A nanobody against a carboxymuconolactone decarboxylase family protein

The surface this nanobody covers is largely helical, bordered by a proline-rich loop and by the residues near the end of the target's chain. The target is a carboxymuconolactone decarboxylase family protein from Chloroflexota, and the sequence may represent just one domain of it. All structures and outcomes here come from computer prediction, and real binding may differ.

Target: MDTREARLERGRARRRELWGPEPPLDPSDPAYELQELMTEVLFGEVWSRPGLDVRSREIATLAALTVLGREPQLRSHIQAALNIGLTRQEITEILMQMAFYGGLPAALNALRVAREVFTERGIQAERLS

Starting nanobody: QVQLQESGGGLVQAGGSLRLSCAASGTLKNIYRMGWYRQAPGKERELVAGIYSDGSTNYADSVKGRFTISRDNAKNTVYLQMNSLKPEDTAVYYCAVLKWEYDGMWYKTLYWGQGTQVTVSS

In silico complex, binder last:
């Protein structure tokens, strides 16, 4: 039987794979219970389903966050994408492609966010060929 | 939200040494890494050295063995000891703090100092 604690533990392990150790959330934060639900259900169930691997889930997530203009979440997921092995070139290709599904400003804003993350990591720019 | 004050830059002859300091103030919880970047004219800003919250360090290959990063946690200050300086080390050096931020999801953000010039003459 899959218990709530088992789902939470699985979600924490998935988050650690994506971001490494994260700071604890303050229990008084208005989003505290939603964050626990995200750990349990989003990461413990959805991201842990065997039908799509973690890399492909991250690609889909990057695309969605770019089109929707969710820059804090996009920054977090670009950082996760690098952690699980997507390259600078792959991330750039994903975001650039969204110019034609979410518009040029959304893609350009996303590419700015990506450049900031690449600088953070010490990843040098190369022109795409 | 985070303020960084750099000091210690200047002009030095090749083979010389400098020690950069950076004092951090403001909202300092959840720091992931403190470090130094540099930017030479016409080049991208590059990570030179970082020190993580667990005390581990990382260096660019070009400075490994010559530069040493350290920190004083009581003063929230990070130092870069630069020995055996070469003309190619000439750049503006930026202190940077990478910390976790929260806005519906945890992410990391860099906060930058204003930079200090290091010039190494041949």
């Amino acid at each position: 039987m899959d218990t709530r604690e088992a789902r939470l533990e699985r979600g924490r392990a998935r988050r650690r794979e994506l971001w490494g150790p994260e700071p604890p959330l303050d229990p008084s934060d208005p989003a505290y219970e939603l964050q626990e639900l995200m750990t349990e259900v989003l990461f413990g169930e959805v991201w842990s389903r065997p039908g799509l691997d973690v890399r492909s889930r991250e690609i889909a997530t990057l695309a969605a966050l770019t089109v929707l203009g969710r820059e804090p979440q996009l920054r977090s997921h670009i950082q996760a994408a690098l952690n699980i092995g997507l390259t600078r070139q792959e991330i750039t290709e994903i975001l650039m492609q969204m110019a034609f599904y979410g518009g040029l400003p959304a893609a350009l804003n996303a590419l700015r966010v990506a450049r900031e993350v690449f600088t953070e990591r010490g990843i040098q720019a190369e022109r795409l060929s | 939200q985070v303020q960084l004050q750099e000091s210690g830059g200047g002009l030095v002859q090749a083979g010389g040494s400098l020690r950069l300091s950076c004092a951090a103030s403001g909202t300092l919880k959840n720091i992931y890494r403190m470090g130094w970047y540099r930017q030479a004219p016409g080049k991208e800003r590059e990570l030179v050295a970082g020190i993580y919250s667990d005390g581990s360090t990382n260096y660019a290959d070009s400075v490994k063995g010559r530069f040493t990063i350290s920190r004083d946690n009581a003063k929230n200050t990070v130092y870069l000891q630069m020995n055996s300086l070469k003309p190619e080390d000439t750049a503006v050096y930026y202190c940077a703090v990478l910390k976790w931020e929260y806005d519906g999801m945890w992410y990391k953000t860099l906060y930058w100092g204003q930079g200090t010039q290091v010039t190494v003459s041949s």

Residues are numbered sequentially along each chain, with no antibody numbering scheme. At the start, the binder's CDR3 reaches across the target's P23 loop, Q35 and the helix running from P72 to Q79. A second patch, around the target's T119 and E120, meets residues from the binder's CDR1, CDR3 and framework. Each mutant is made from the best design so far and compared with it.

1. G104L, in CDR3, is predicted to bind far worse. The backbone of the binder's G104 forms a hydrogen bond to the target's Q35, whereas the leucine mutant has no reliable placement on the target. Glycine takes little room and permits unusual backbone angles, and the loop may need either property here. G104 stays.

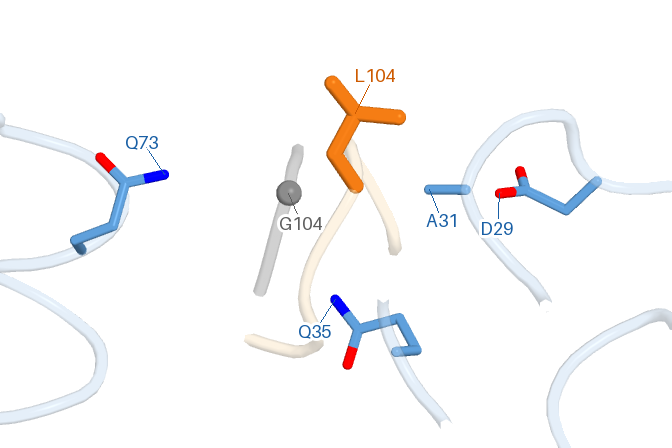
G104L beside the target's D29, A31, Q35 and Q73, with the old residue in gray, the new one in orange and target residues in blue. Each close-up shows one of several predicted models, with close polar atoms joined by dashes; the text counts only contacts that most of the models share.

2. L110A, also in CDR3, leaves predicted binding about the same. Leucine packs against the target's E120; alanine still does so and adds a hydrogen bond through its backbone. The binder's Y37 gains packing on E120 but loses its hydrogen bond to the backbone of the target's T119. These changes may offset one another, and a large side chain seems unnecessary here. L110 is retained.

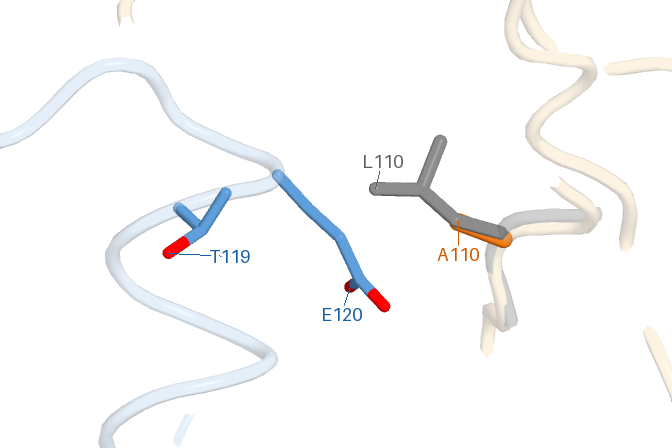
L110A with the target's T119 and E120.

3. L98I is far inferior by the score. The binder's L98, early in CDR3, rests against the target's E120, but with isoleucine the complex cannot be modelled with confidence. The two residues are isomers, which points to shape: branching next to the backbone may disturb the local fit or the course of the loop. The substitution is dropped.

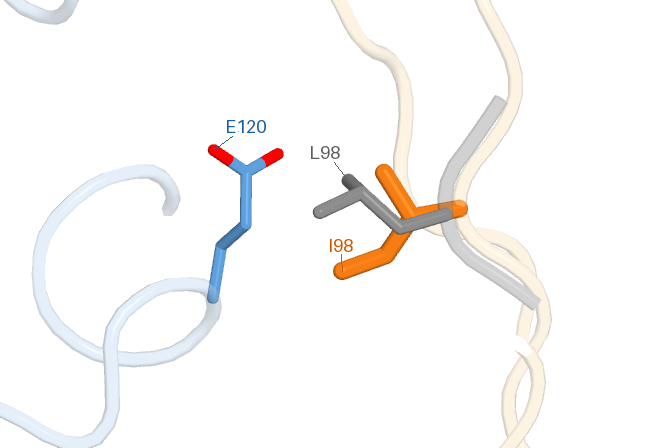
L98I and the target's E120.

4. M105H is predicted to destabilize the complex greatly. This CDR3 methionine lies among the target's W19, Q73, S76 and H77, and histidine yields no dependable binding arrangement. A flexible, nonpolar chain can probably adapt to this recess as a rigid, polar ring cannot. Methionine is kept.

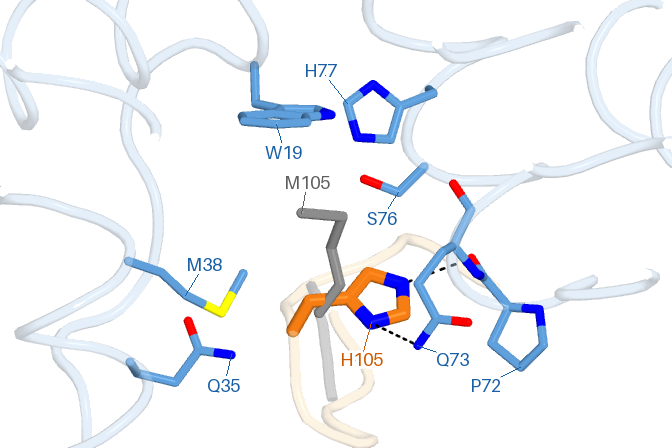
M105H among target residues including W19, M38, Q73, S76 and H77.

5. With L98F, the nanobody is predicted to bind worse. Leucine's packing on the target's E120 again gives way to an uncertain placement, although the penalty is smaller than with isoleucine. Both replacements are hydrophobic, so the position appears to need leucine's particular shape as well as its nonpolar character. L98 remains.

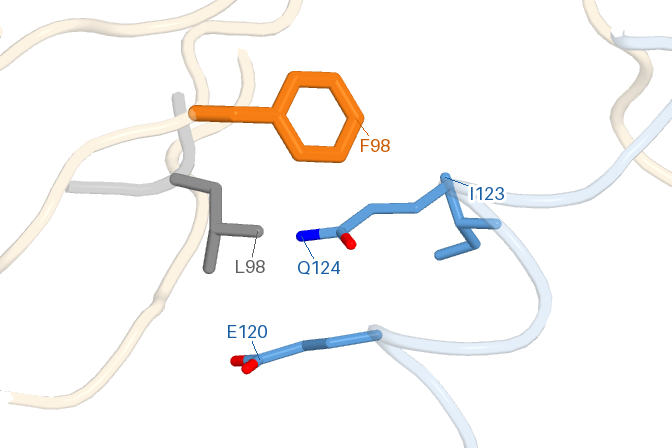
L98F near the target's E120, I123 and Q124.

6. Y107F makes no appreciable difference to the score. Either ring at this CDR3 position packs on the target's P72, R75 and S76, although the mutant loses the contact between the binder's W100 and the target's E22. The tyrosine hydroxyl appears dispensable, but removing it brings no advantage, and Y107 stays.

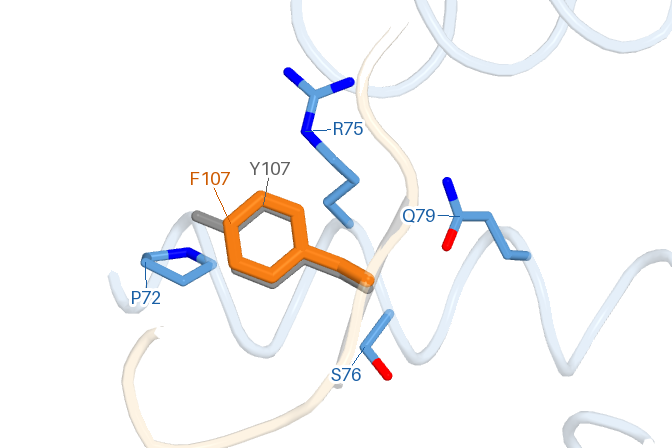
Y107F with the target's P72, R75, S76 and Q79.

7. Y107D is predicted to bind much worse. The ring that covers the target's P72, R75 and S76 is gone, and no trustworthy model of the complex emerges. Aspartate could in principle pair with R75, but it is short and costly to remove from water. Taken with the phenylalanine result, this suggests that the site favors a broad packing surface. Tyrosine is retained.

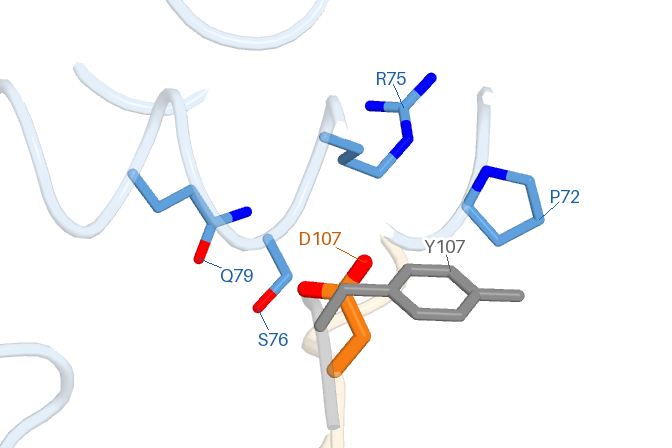
Y107D with the target's P72, R75, S76 and Q79.

8. T109E, in CDR3, is predicted to stabilize the complex. Threonine and glutamate both only graze the target's R75, while elsewhere the binder's Y102 gains packing on the target's D29. Attraction between glutamate and the positive R75 is a plausible cause, although no salt bridge is evident. This mutant becomes the best design so far.

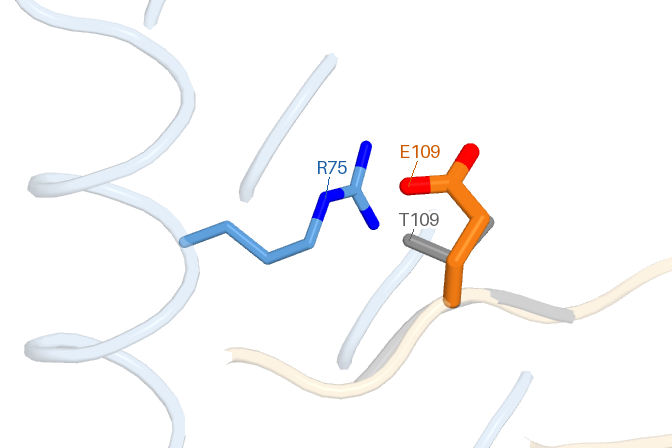
T109E and the target's R75.

9. N30Y, in CDR1, is neither superior nor inferior by the score. Tyrosine packs on the target's P23 just as asparagine does, and the contact between the binder's Y102 and the target's D29 disappears. Aromatic rings often stack well on proline, but no net benefit shows here. The substitution is not carried forward.

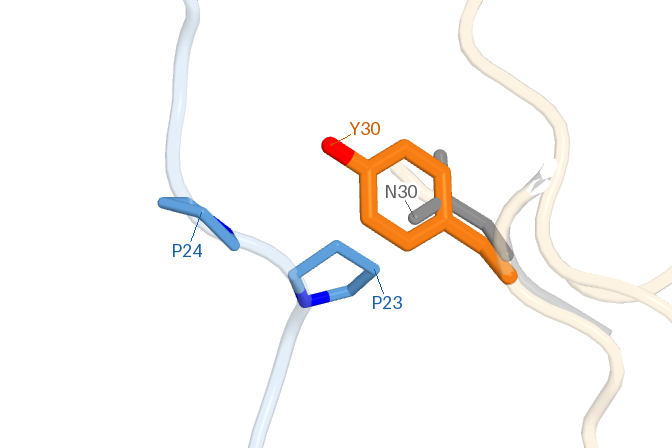
N30Y beside the target's P23 and P24.

10. For E109R, the prediction is much worse binding. Glutamate's light touch on the target's R75 is lost, and arginine finds no consistent partner. The binder also loses the Y37 hydrogen bond to the backbone of T119 and the Y102 packing on D29. Repulsion from R75 would fit the order at this position, with negative ahead of neutral and positive well behind. E109 is kept.

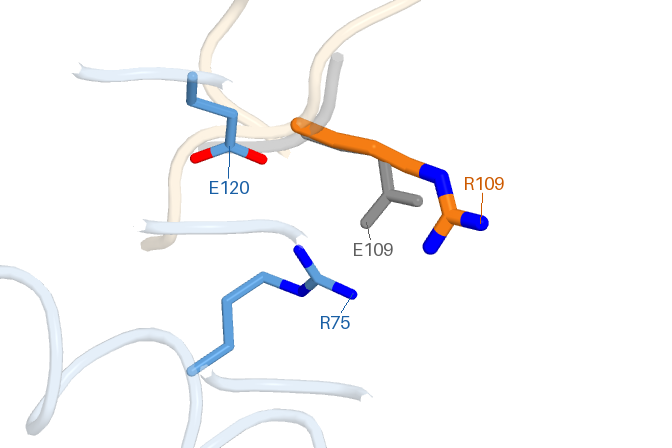
E109R with the target's R75 and E120.

11. R33S, in CDR1, is predicted to destabilize the complex severely. The binder's arginine donates a hydrogen bond to the backbone of the target's E120, and the serine mutant cannot be placed convincingly. Serine is probably too short to reach, and it also gives up a positive charge near an acidic residue. R33 stays.

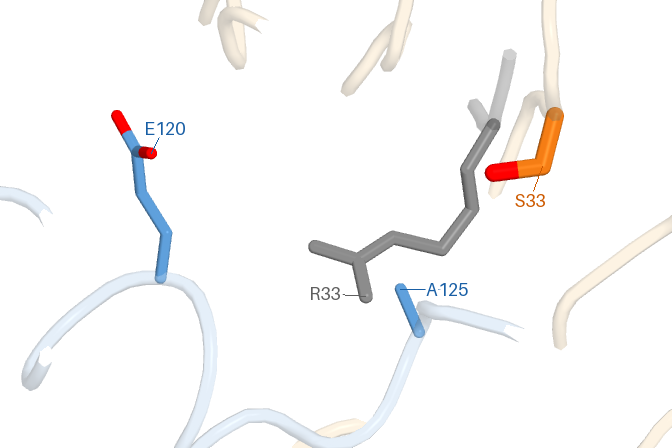
R33S with the target's E120 and A125.

12. Y102I, in CDR3, is superior by the score. Tyrosine packs on the target's L25 and D29 and hydrogen-bonds to Q35, whereas isoleucine merely brushes L25 and Q35. The binder's G104 also loses its hydrogen bond to Q35, and its M105 exchanges packing on the target's S76 for packing on M38. The smaller residue may let methionine settle into more nonpolar surroundings, but the contacts alone do not clearly explain the gain. Y102I joins T109E in the best design so far.

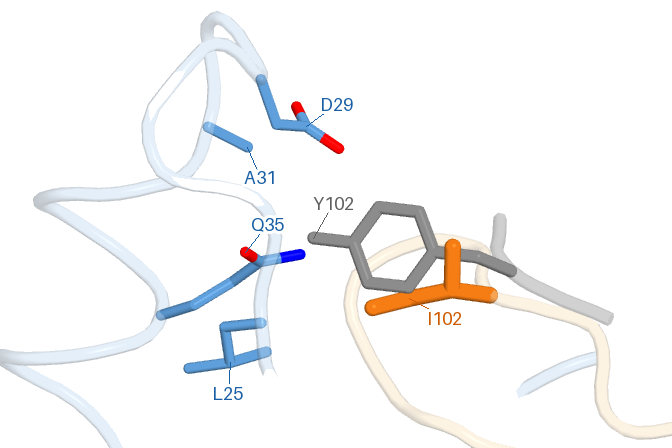
Y102I among the target's L25, D29, A31 and Q35.

13. D103V leaves the predicted stability of the complex essentially unchanged. Both residues at this CDR3 position pack on the target's P72 and form a backbone hydrogen bond to Q73, and the mutant restores the bond from the binder's G104 to the target's Q35. Neither contact at position 103 requires a charge, which may explain the tolerance. D103 remains.

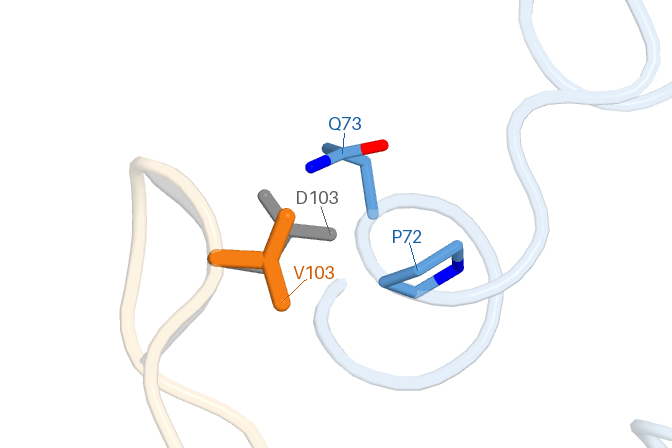
D103V with the target's P72 and Q73.

14. K108W is predicted to bind far worse. This CDR3 lysine hydrogen-bonds through its backbone to the target's Q79 and lies close to the like-charged R121. Tryptophan removes that possible repulsion, yet the position of the nanobody becomes uncertain. Its bulky ring may not fit where a slender chain does. Lysine is kept.

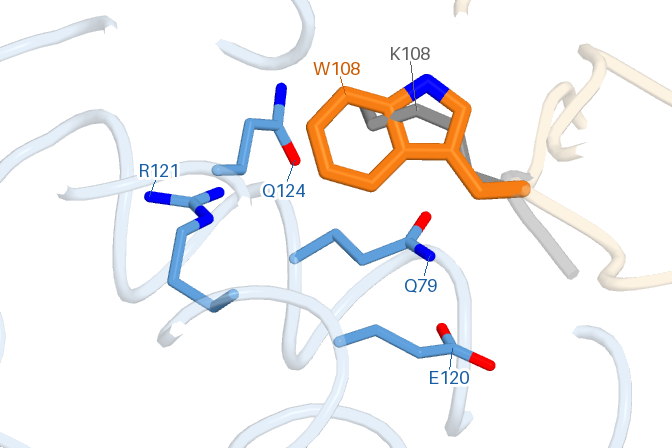
K108W near the target's Q79, E120, R121 and Q124.

15. N30R is predicted to bind better. Arginine preserves the packing on the target's P23. Elsewhere, the binder's framework residue E44 gains a hydrogen bond to the backbone of the target's A125, and G104 regains its bond to Q35. Asparagine, tyrosine and arginine all touch P23, so that contact does not explain the improvement; attraction to the acidic residues of this target loop is one possibility. The substitution is adopted.

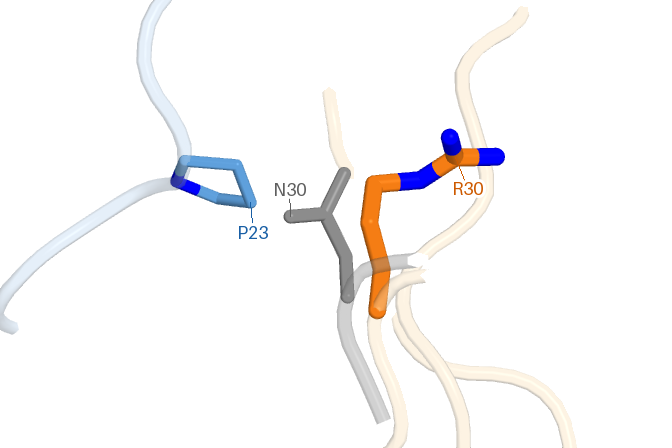
N30R and the target's P23.

The best design overall is N30R+Y102I+T109E. It is far superior to the starting nanobody by the score, and its interface is predicted with moderate confidence.

Final nanobody: QVQLQESGGGLVQAGGSLRLSCAASGTLKRIYRMGWYRQAPGKERELVAGIYSDGSTNYADSVKGRFTISRDNAKNTVYLQMNSLKPEDTAVYYCAVLKWEIDGMWYKELYWGQGTQVTVSS

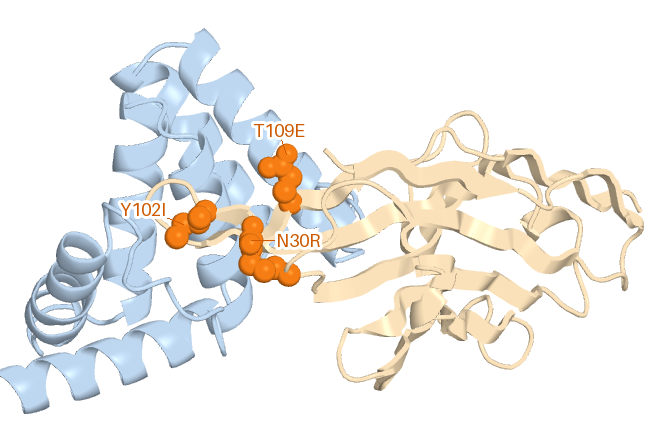
The whole final complex, with the target in pale blue, the binder in pale orange and the side chains that differ from the start as orange spheres.

The predictions favor a binder that holds two patches of this target. At the first, CDR3 needs glycine at 104 beside the target's Q35, flexible methionine at 105 near W19 and M38, an aromatic ring at 107 over P72, R75 and S76, and lysine rather than tryptophan at 108 beside Q79. At the second, around the target's T119 and E120, the binder should keep the long hydrogen-bond donor R33 and leucine at 98. The binder's Y37, W100, W106 and W112 also make contacts, but their importance is untested.

Around these anchors, the predictions favor glutamate at binder position 109, isoleucine over tyrosine at 102 and arginine at 30, while 103 accepts valine and 110 accepts alanine. They argue against bulk at 104, a polar ring at 105, even conservative changes at 98, short polar residues at 33 and 107, and a positive charge at 109 near the target's R75.